# A nanobody against a bacterial Hpt domain-containing protein

Target: MGTTLDEDITAREAQSTDRPVDLAHLARQTMGSRELEREVLHLFLRQTARVMPRFADPSADRVLLAHILLGSARGIGARQVAAAAERLEQVARVNPRAIERELDDLAEAIETTNSFIRTLVAA

Starting nanobody, numbered sequentially along the chain: QVQLQESGGGLVQPGGSLRLSCAASGFTSRIFKMRWYRQAPGEEREFVAFIRIRRGRTNYADSVKGRFTISRDNGKNTLYLQMNSLKPEDTAVYFCVAVDTFLRESWGQGTQVTVSS

Modelled complex:
């Protein structure tokens, strides 16, 4: 959906400060296979699209949702997403109704990471 | 669900200025990023600028940097795009987009900007 330049800018910024995906980790996990790299990256895009809306449901298990995203993020070396998901999981275990700040941080990390991923899979 | 309404488009001469507005209504408390995109006839949509609501961070496409300014009125839930030093290549339909904390996008209907002698 018309996000190409936004994704390019985000990717450029990630290279200058901190990359949203640890590319060395990803290459090790996929044995250097570009096809497998694209598959796991697309899976991450689908997983975030599926899980994030579930936080809107007040009856959802927010600890479980955060844990799912943490595992997915670690799997592709998305350090910013993993850190935000871990913080959200920790807060949700103590008080699942008090997660607004952590959820906002997680959304930002995912948006940054997914914008970067889209530039990788388009190439 | 967020509803967006753009306004402020029109016909302007090269070198002129316009200020676009995007009024947001509905569940606006969950918006974490707002963007402007544009689409010229026969072209794909092009990113113009974004503003991060909580952190205030802005960013611009290289083609508009220094000429366009994105801003927001916190009290009115209104996004602005101040466009200065307009060029014929800025001619496009301009769209406002909001992204909420659940990563859902809402798009406005667009407003036409035409830069011509």
């Amino acid at each position: 959906m018309g996000t190409t330049l936004d994704e390019d800018i985000t990717a450029r910024e990630a290279q200058s400060t901190d990359r949203p995906v640890d590319l060395a980790h990803l290459a090790r996990q996929t044995m250097g296979s570009r096809e497998l790299e694209r598959e796991v990256l697309h899976l991450f895009l689908r997983q975030t699209a599926r899980v994030m809306p579930r936080f809107a449901d007040p009856s959802a298990d927010r600890v479980l949702l955060a844990h799912i995203l943490l595992g997915s993020a670690r799997g592709i070396g998305a350090r910013q997403v993993a850190a935000a998901a871990e913080r959200l999981e920790q807060v949700a275990r103590v008080n699942p109704r008090a997660i607004e700040r952590e959820l906002d941080d997680l959304a930002e990390a995912i948006e940054t990471t997914n914008s970067f991923i889209r530039t990788l899979v388009a190439a | 669900q967020v509803q967006l309404q753009e306004s402020g488009g029109g016909l302007v001469q090269p070198g002129g200025s316009l200020r676009l507005s995007c009024a947001a209504s509905g569940f606006t408390s969950r918006i974490f990023k707002m963007r402007w995109y544009r689409q010229a006839p026969g072209e794909e949509r092009e990113f113009v600028a974004f503003i991060r609501i909580r952190r205030g961070r802005t960013n611009y496409a290289d083609s508009v940097k220094g000429r366009f300014t994105i801003s927001r009125d916190n009290g009115k839930n209104t996004l602005y795009l101040q466009m200065n030093s307009l060029k014929p290549e800025d001619t496009a339909v301009y769209f406002c987009v909001a992204v909420d904390t659940f990563l859902r996008e809402s798009w406005g209907q667009g407003t036409q900007v035409t830069v011509s002698s």

All structures and effects on binding described here are computed, not measured.

## The binder loops around target Ala107 and Glu111

The first variant is Phe32Ile/Lys33Gln/Val99Ile. In CDR1, Phe32 lies against target Ala107, Glu108 and Glu111, and Lys33 forms a salt bridge with Glu111, which Val99 of CDR3 only grazes. The combination is favored by the calculation and becomes the parent sequence.

The pose shifts: Ile32 rests on target Asp104, Ala107 and Glu108, Ile99 meets Glu111, and Gln33 hardly reaches it. Binder Arg30 engages target Glu100 and Asp104, while binder Arg55 loses its contacts. The new seating may explain the gain, but no single swap can be credited.

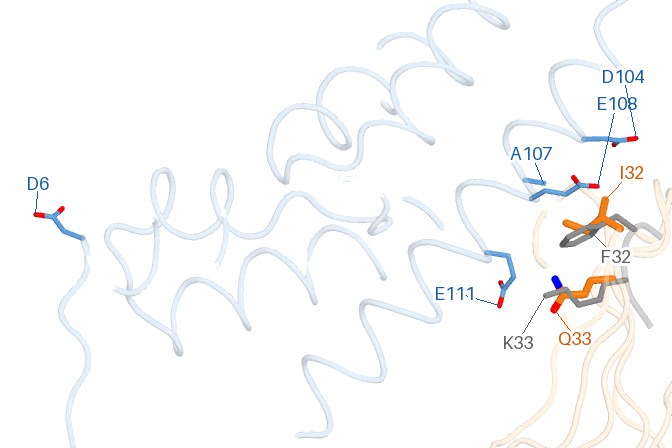
Phe32Ile and Lys33Gln near target Asp104, Ala107, Glu108 and Glu111, with old side chains in gray, new ones in orange and target residues in blue. The close-ups each come from a single predicted structure, whose polar contacts are dashed; only those that persist from model to model count as bonds in the text.

Ile32Tyr/Thr101Glu/Leu103Phe changes binder Ile32 along with two CDR3 residues: Thr101, hydrogen-bonded to target Asp104, and Leu103, nestled against target Met52, Ala107 and Ile110. It scores far below the parent, with no reliable pose. Added bulk and a carboxylate facing Asp104 are both plausible causes.

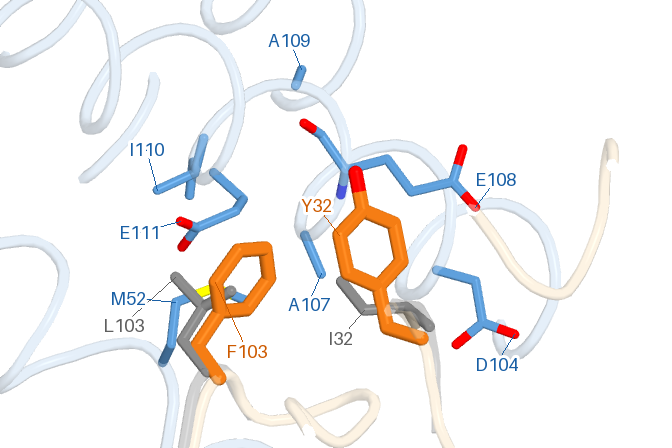
Leu103Phe and Ile32Tyr, overlaid on the parent pose, near target Met52, Ala107, Glu108 and Ile110.

Ile32Tyr/Arg55Gly/Phe102Tyr again replaces binder Ile32, together with Arg55 of CDR2, now without a lasting contact, and Phe102 of CDR3, which sits on target Phe55, Ala56 and Leu103. It is strongly disfavored, and its placement is uncertain. A hydroxyl may suit that nonpolar patch poorly, though the swaps cannot be separated.

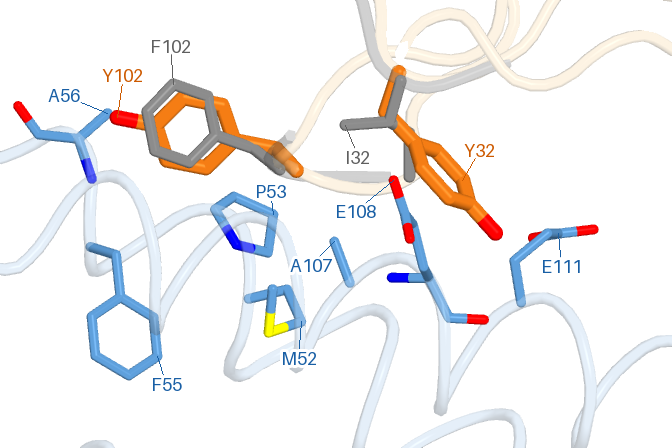
Phe102Tyr and Ile32Tyr, overlaid on the parent pose, near target Phe55, Ala56, Ala107 and Glu108.

## CDR3 and the hydrophobic patch

Phe102Leu alters only the binder residue covering target Phe55, Ala56 and Leu103. It is predicted to weaken binding greatly, and the complex no longer settles into a clear arrangement. Leucine is also hydrophobic, so the ring's broad, flat shape probably matters.

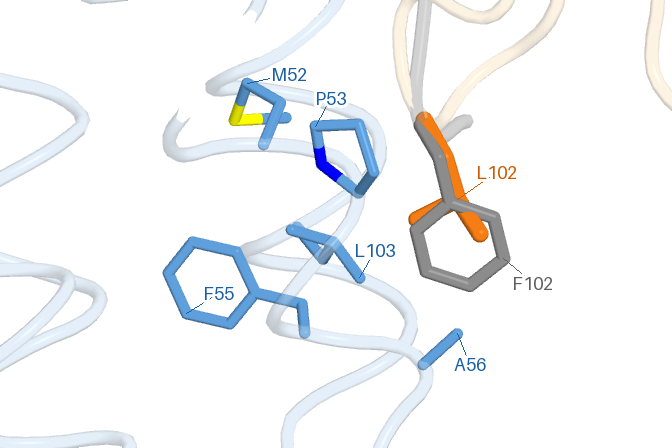
Phe102Leu beside target Phe55, Ala56 and Leu103.

Ile32Ala/Phe102Ile/Leu103Ile trims the binder's contact with target Ala107 and Glu108 and puts isoleucine at both CDR3 positions on the patch spanning Met52 to Ile110. The result is computed to be highly unfavorable, without a dependable pose. Losing the ring could suffice, so this says little about the other swaps.

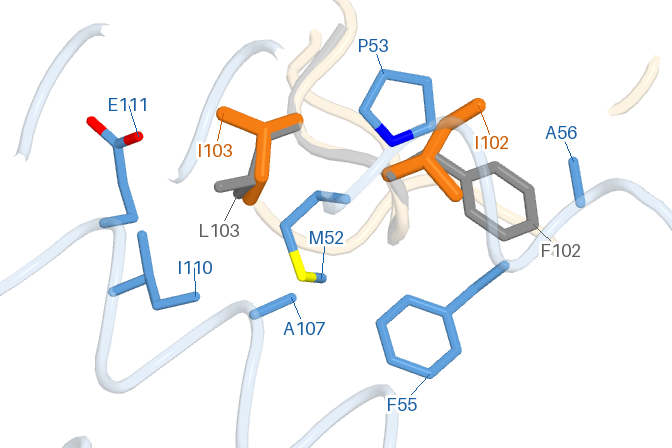
Phe102Ile and Leu103Ile, overlaid on the parent pose, near target Met52, Phe55, Ala56 and Ile110.

Leu103Arg brings a charge to the binder position touching target Met52, Ala107 and Ile110. It scores below the parent. The arginine keeps those contacts and pairs with target Glu111, but also approaches target Arg118, and binder Arg30 loses its packing on Asp104. Repulsion and a longer chain in a nonpolar site likely outweigh the new salt bridge.

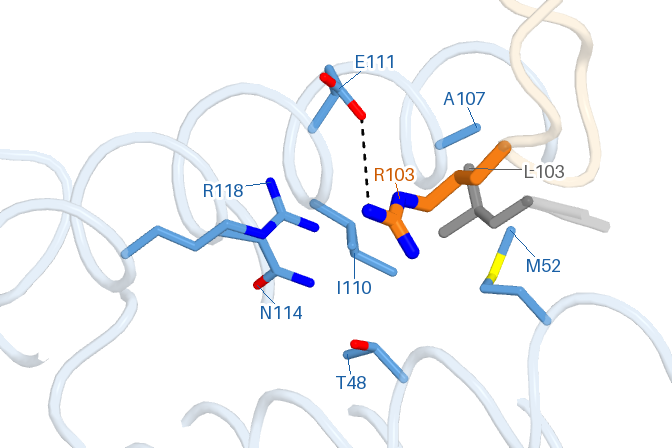
Leu103Arg among target Met52, Ala107, Ile110, Glu111 and Arg118.

In Gln33Leu/Thr101Glu/Leu103Phe, the outgoing binder residues respectively brush target Glu111, hydrogen-bond to Asp104, and rest on Met52, Ala107 and Ile110. The variant is predicted to be strongly deleterious and cannot be placed with confidence. It shares Thr101Glu/Leu103Phe with an earlier variant, which casts suspicion on that pair without isolating either swap.

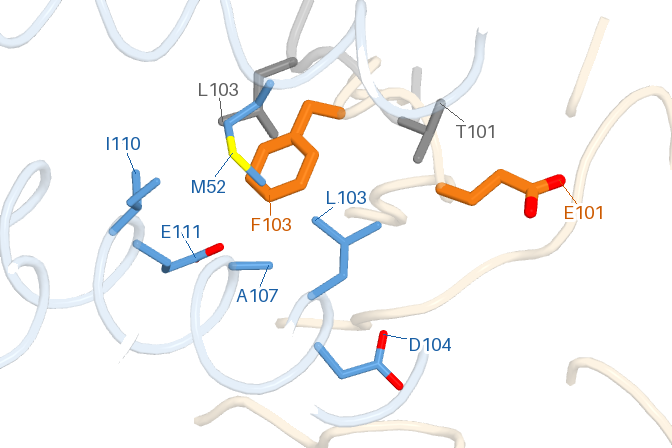
Leu103Phe and Thr101Glu near target Met52, Asp104, Ala107 and Ile110.

Phe102Pro exchanges the binder's ring on target Phe55, Ala56 and Leu103 for a small one that constrains the backbone. The calculation heavily disfavors it and finds no convincing pose. Like leucine, proline presumably covers too little of the patch, and it may also distort the loop.

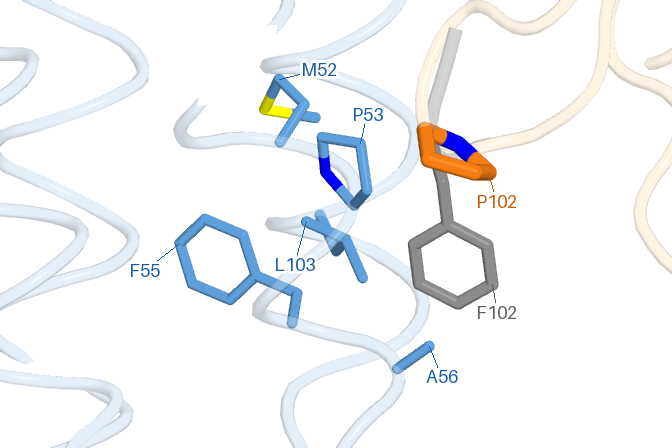
Phe102Pro, overlaid on the parent pose, beside target Phe55, Ala56 and Leu103.

## The acidic helix and the neighboring patch

Arg54Gly removes the CDR2 side chain that forms a salt bridge with target Asp105. Predicted binding weakens sharply, and the docking becomes ambiguous. This suggests that the charge pair helps hold CDR2 against the acidic helix, although glycine may loosen the loop too.

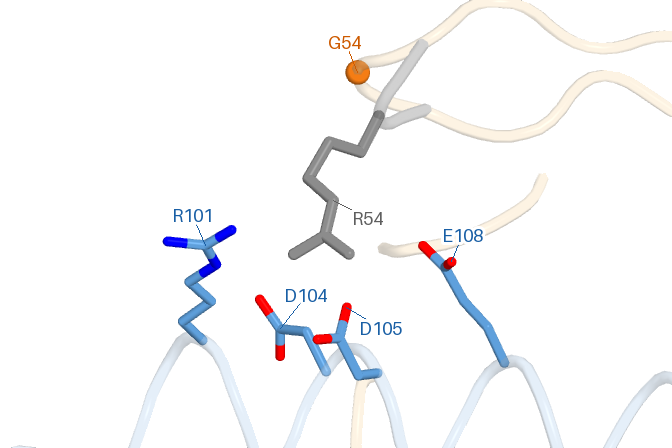
Arg54Gly, overlaid on the parent pose, near target Asp104, Asp105 and Glu108.

Leu103Phe, now alone, enlarges the binder side chain on target Met52, Ala107 and Ile110. It scores far below the parent. The ring keeps these partners and adds Glu111, while binder Gln33 and Arg52 gain contacts around target Glu111 and Thr112. However, binder Ile32 comes away from Asp104 and Glu108. As with arginine, a larger residue seems to disturb the fit elsewhere.

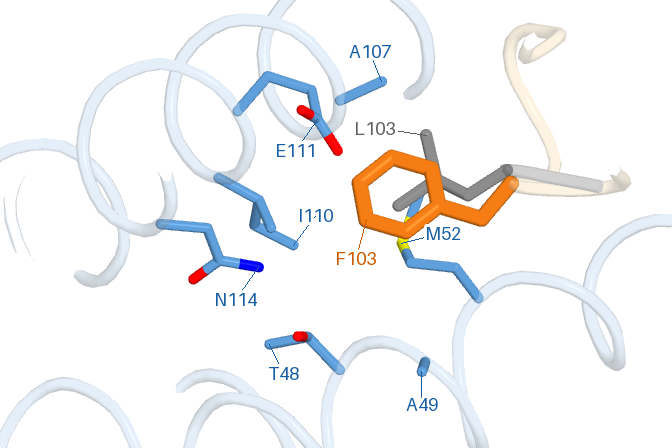
Leu103Phe among target Met52, Ala107, Ile110 and Glu111.

Arg30Tyr/Thr101Val/Phe102Leu replaces the binder's salt bridges to target Glu100 and Asp104, its hydrogen bond to Asp104, and its ring on Phe55, Ala56 and Leu103. It is computed to be very unfavorable, with no well-defined complex. Phe102Leu does this alone, so the other swaps cannot be judged.

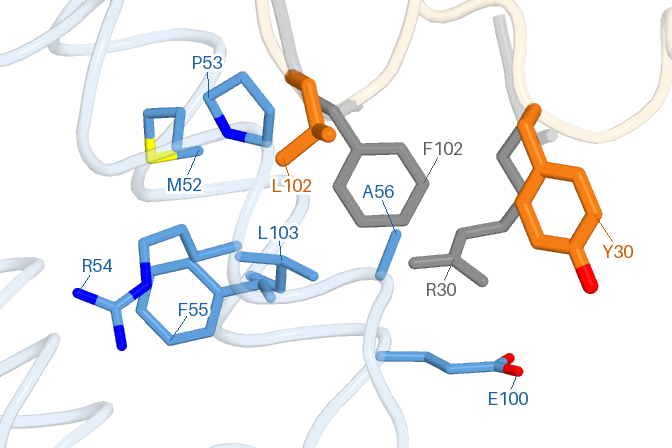
Phe102Leu and Arg30Tyr, overlaid on the parent pose, near target Phe55, Ala56, Glu100 and Leu103.

Thr101Val by itself substitutes a methyl for the binder hydroxyl that bonds to target Asp104. It is predicted to be neutral, and the parent is kept. Valine leans on target Leu103 and Asp104, and binder Arg55 regains a salt bridge with Asp105, while binder Arg30, Ile32 and Phe102 lose some packing. The gains apparently offset the losses, so the hydrogen bond looks replaceable.

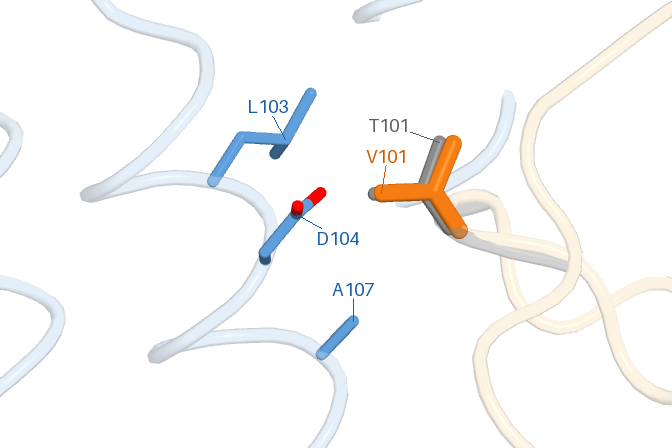
Thr101Val beside target Leu103, Asp104 and Ala107.

Gln33Leu makes a nonpolar residue of the CDR1 glutamine that just reaches target Glu111. It is strongly disfavored, and no trustworthy pose emerges. So faint a contact does not explain the loss, though a polar side chain may be needed beside the carboxylate.

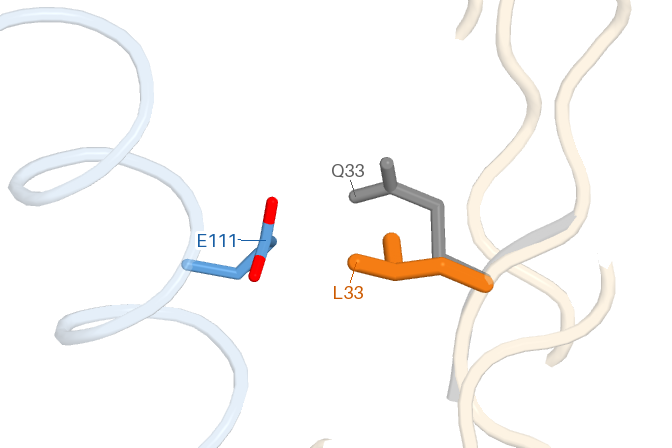
Gln33Leu, overlaid on the parent pose, near target Glu111.

Arg30Met/Phe102Trp/Leu103Phe uncharges the binder's partner for target Glu100 and Asp104 and enlarges both CDR3 residues on the patch around Met52 and Phe55. It scores far below the parent, with its placement unresolved. Leu103Phe is already costly alone, leaving tryptophan's own effect unknown.

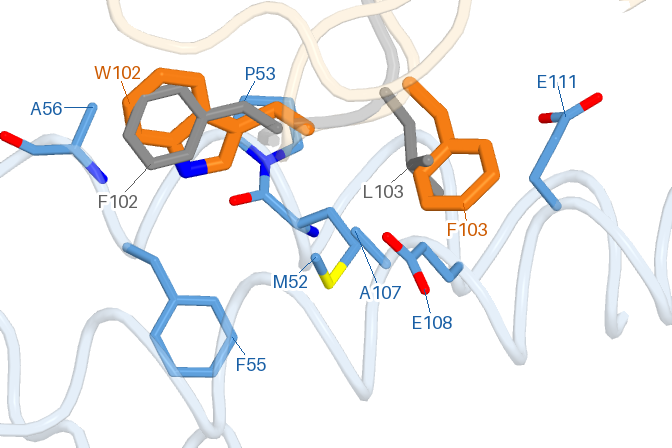
Phe102Trp and Leu103Phe, overlaid on the parent pose, near target Met52, Phe55, Ala56 and Ala107.

Arg30Leu changes only the CDR1 arginine that lies along target Glu100 and Asp104 and pairs with both. It is predicted to be highly deleterious, again leaving the pose in doubt. Leucine offers packing but no charge, so the salt bridges are probably what counts.

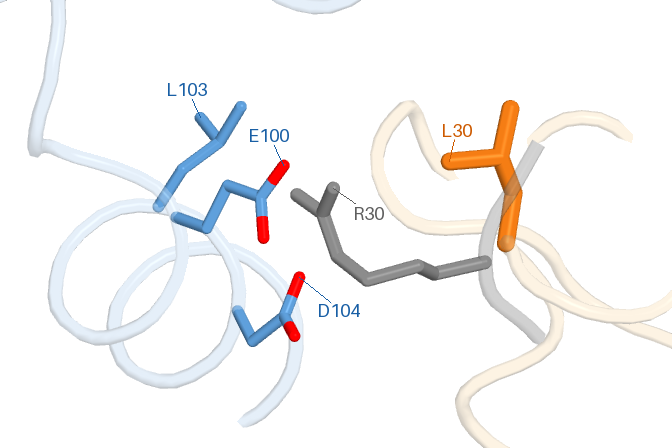
Arg30Leu, overlaid on the parent pose, near target Glu100, Leu103 and Asp104.

Arg54Lys keeps a positive charge on the binder opposite target Asp105. It is computed to be unfavorable, though less so than glycine. The salt bridge survives, so the contacts alone do not account for the drop. Arginine's longer reach and broader hydrogen bonding may suit the carboxylate better.

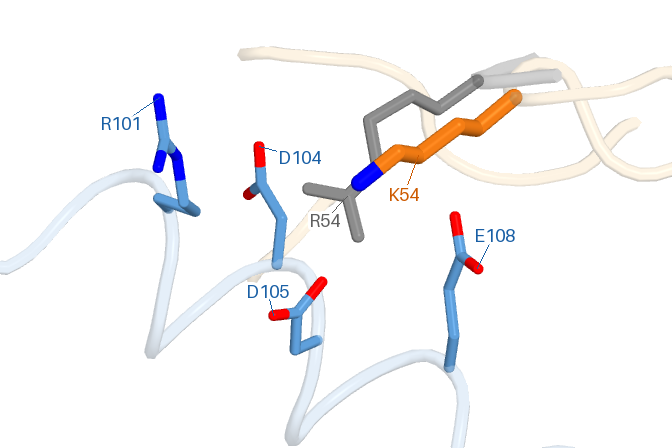
Arg54Lys near target Arg101, Asp104, Asp105 and Glu108.

## Polar contacts from target Asp104 to Glu111

Thr101Asn puts an amide in place of the binder hydroxyl bonded to target Asp104. The calculation favors it, and it becomes the parent sequence. Asparagine keeps the hydrogen bond and also packs against Asp104. It seems to combine what threonine and valine each offer separately.

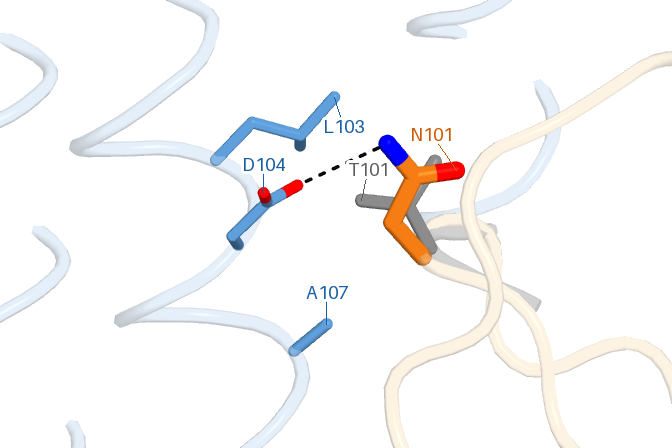
Thr101Asn beside target Leu103, Asp104 and Ala107.

Arg30Lys/Ile32Thr/Arg55Asn acts on this parent, in which binder Arg30 pairs with target Glu100 and Asp104, Ile32 rests on Ala107 and Glu108, and Arg55 pairs with Asp105 and Glu108. It is predicted to weaken binding substantially. The pose moves, Lys30 holds only Asp104, and neither Thr32 nor Asn55 keeps a stable contact. New packing by CDR3 on target Pro53 and Glu111 apparently cannot make up for the combined loss along the acidic helix.

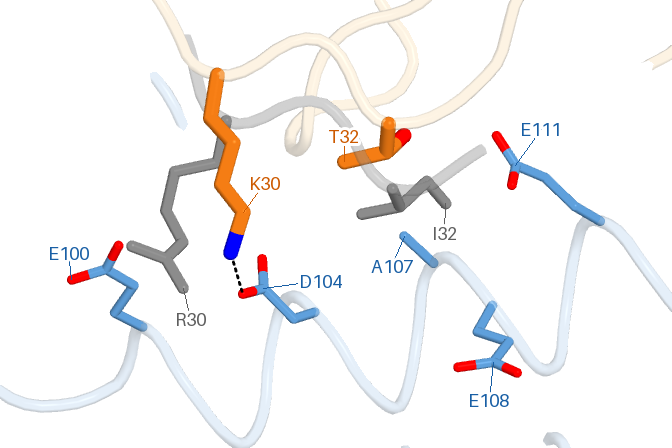
Arg30Lys and Ile32Thr near target Glu100, Asp104, Ala107 and Glu108.

Arg35Asn shortens and neutralizes the binder side chain that forms a salt bridge with target Glu111. It scores far above the parent and is carried forward. Asn35 makes no persistent contact with the target, so the contacts do not explain the gain. Perhaps the arginine costs more in crowding or desolvation than its salt bridge returns.

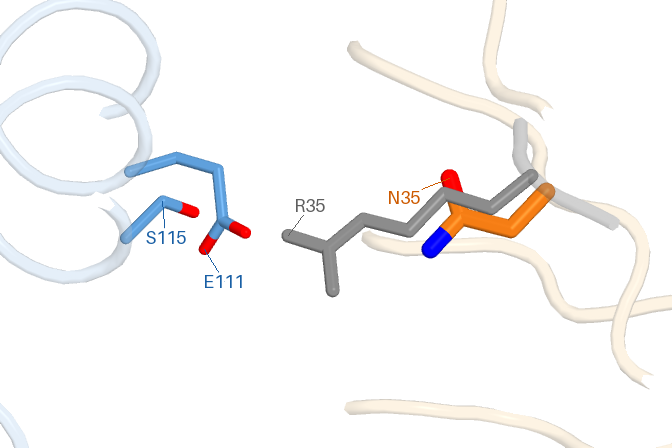
Arg35Asn near target Glu111 and Ser115.

## What this target wants from a binder

The best design carries Phe32Ile/Lys33Gln/Arg35Asn/Val99Ile/Thr101Asn. It scores far above the starting nanobody, and its interface is predicted with confidence.

Final sequence: QVQLQESGGGLVQPGGSLRLSCAASGFTSRIIQMNWYRQAPGEEREFVAFIRIRRGRTNYADSVKGRFTISRDNGKNTLYLQMNSLKPEDTAVYFCVAIDNFLRESWGQGTQVTVSS

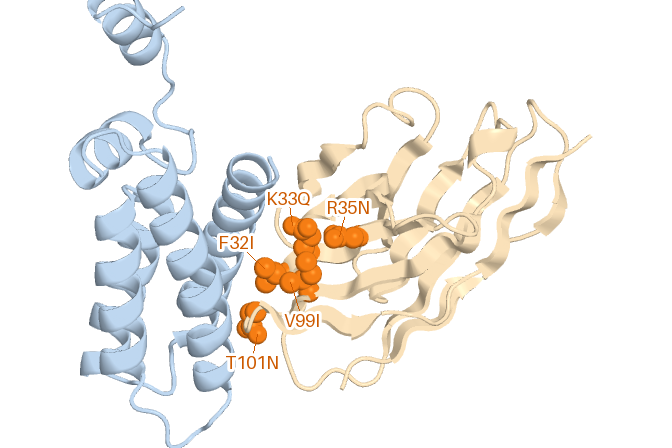
The final complex, with the target in pale blue, the binder in pale orange and side chains that differ from the start as orange spheres.

The predictions favor a closely fitted hydrophobic pair in CDR3: binder Phe102 on target Phe55, Ala56 and Leu103, and binder Leu103 on target Met52, Ala107 and Ile110. Beside them, binder Asn101 both packs against and hydrogen-bonds to target Asp104. Binder Ile32 covers Ala107 and Glu108, though its contribution is never isolated.

Along the acidic helix, the predictions favor arginine at binder position 30, facing target Glu100 and Asp104, and at position 54, facing Asp105 and Glu108. Binder Arg52 and Arg55 also meet Glu108, with Arg52 bonded to target Thr112 and Arg55 close to the like charge of target Arg101; neither is tested alone. Near target Glu111, neutral polar residues at binder positions 33 and 35 are part of the best design, and a salt bridge appears unnecessary.

The calculations advise against smaller, nonaromatic residues at binder position 102, larger or charged ones at 103, leucine at 33, and replacing Arg30 or Arg54. Added contacts are an unreliable guide here, since both single swaps at binder position 103 gain contacts yet are predicted to weaken binding.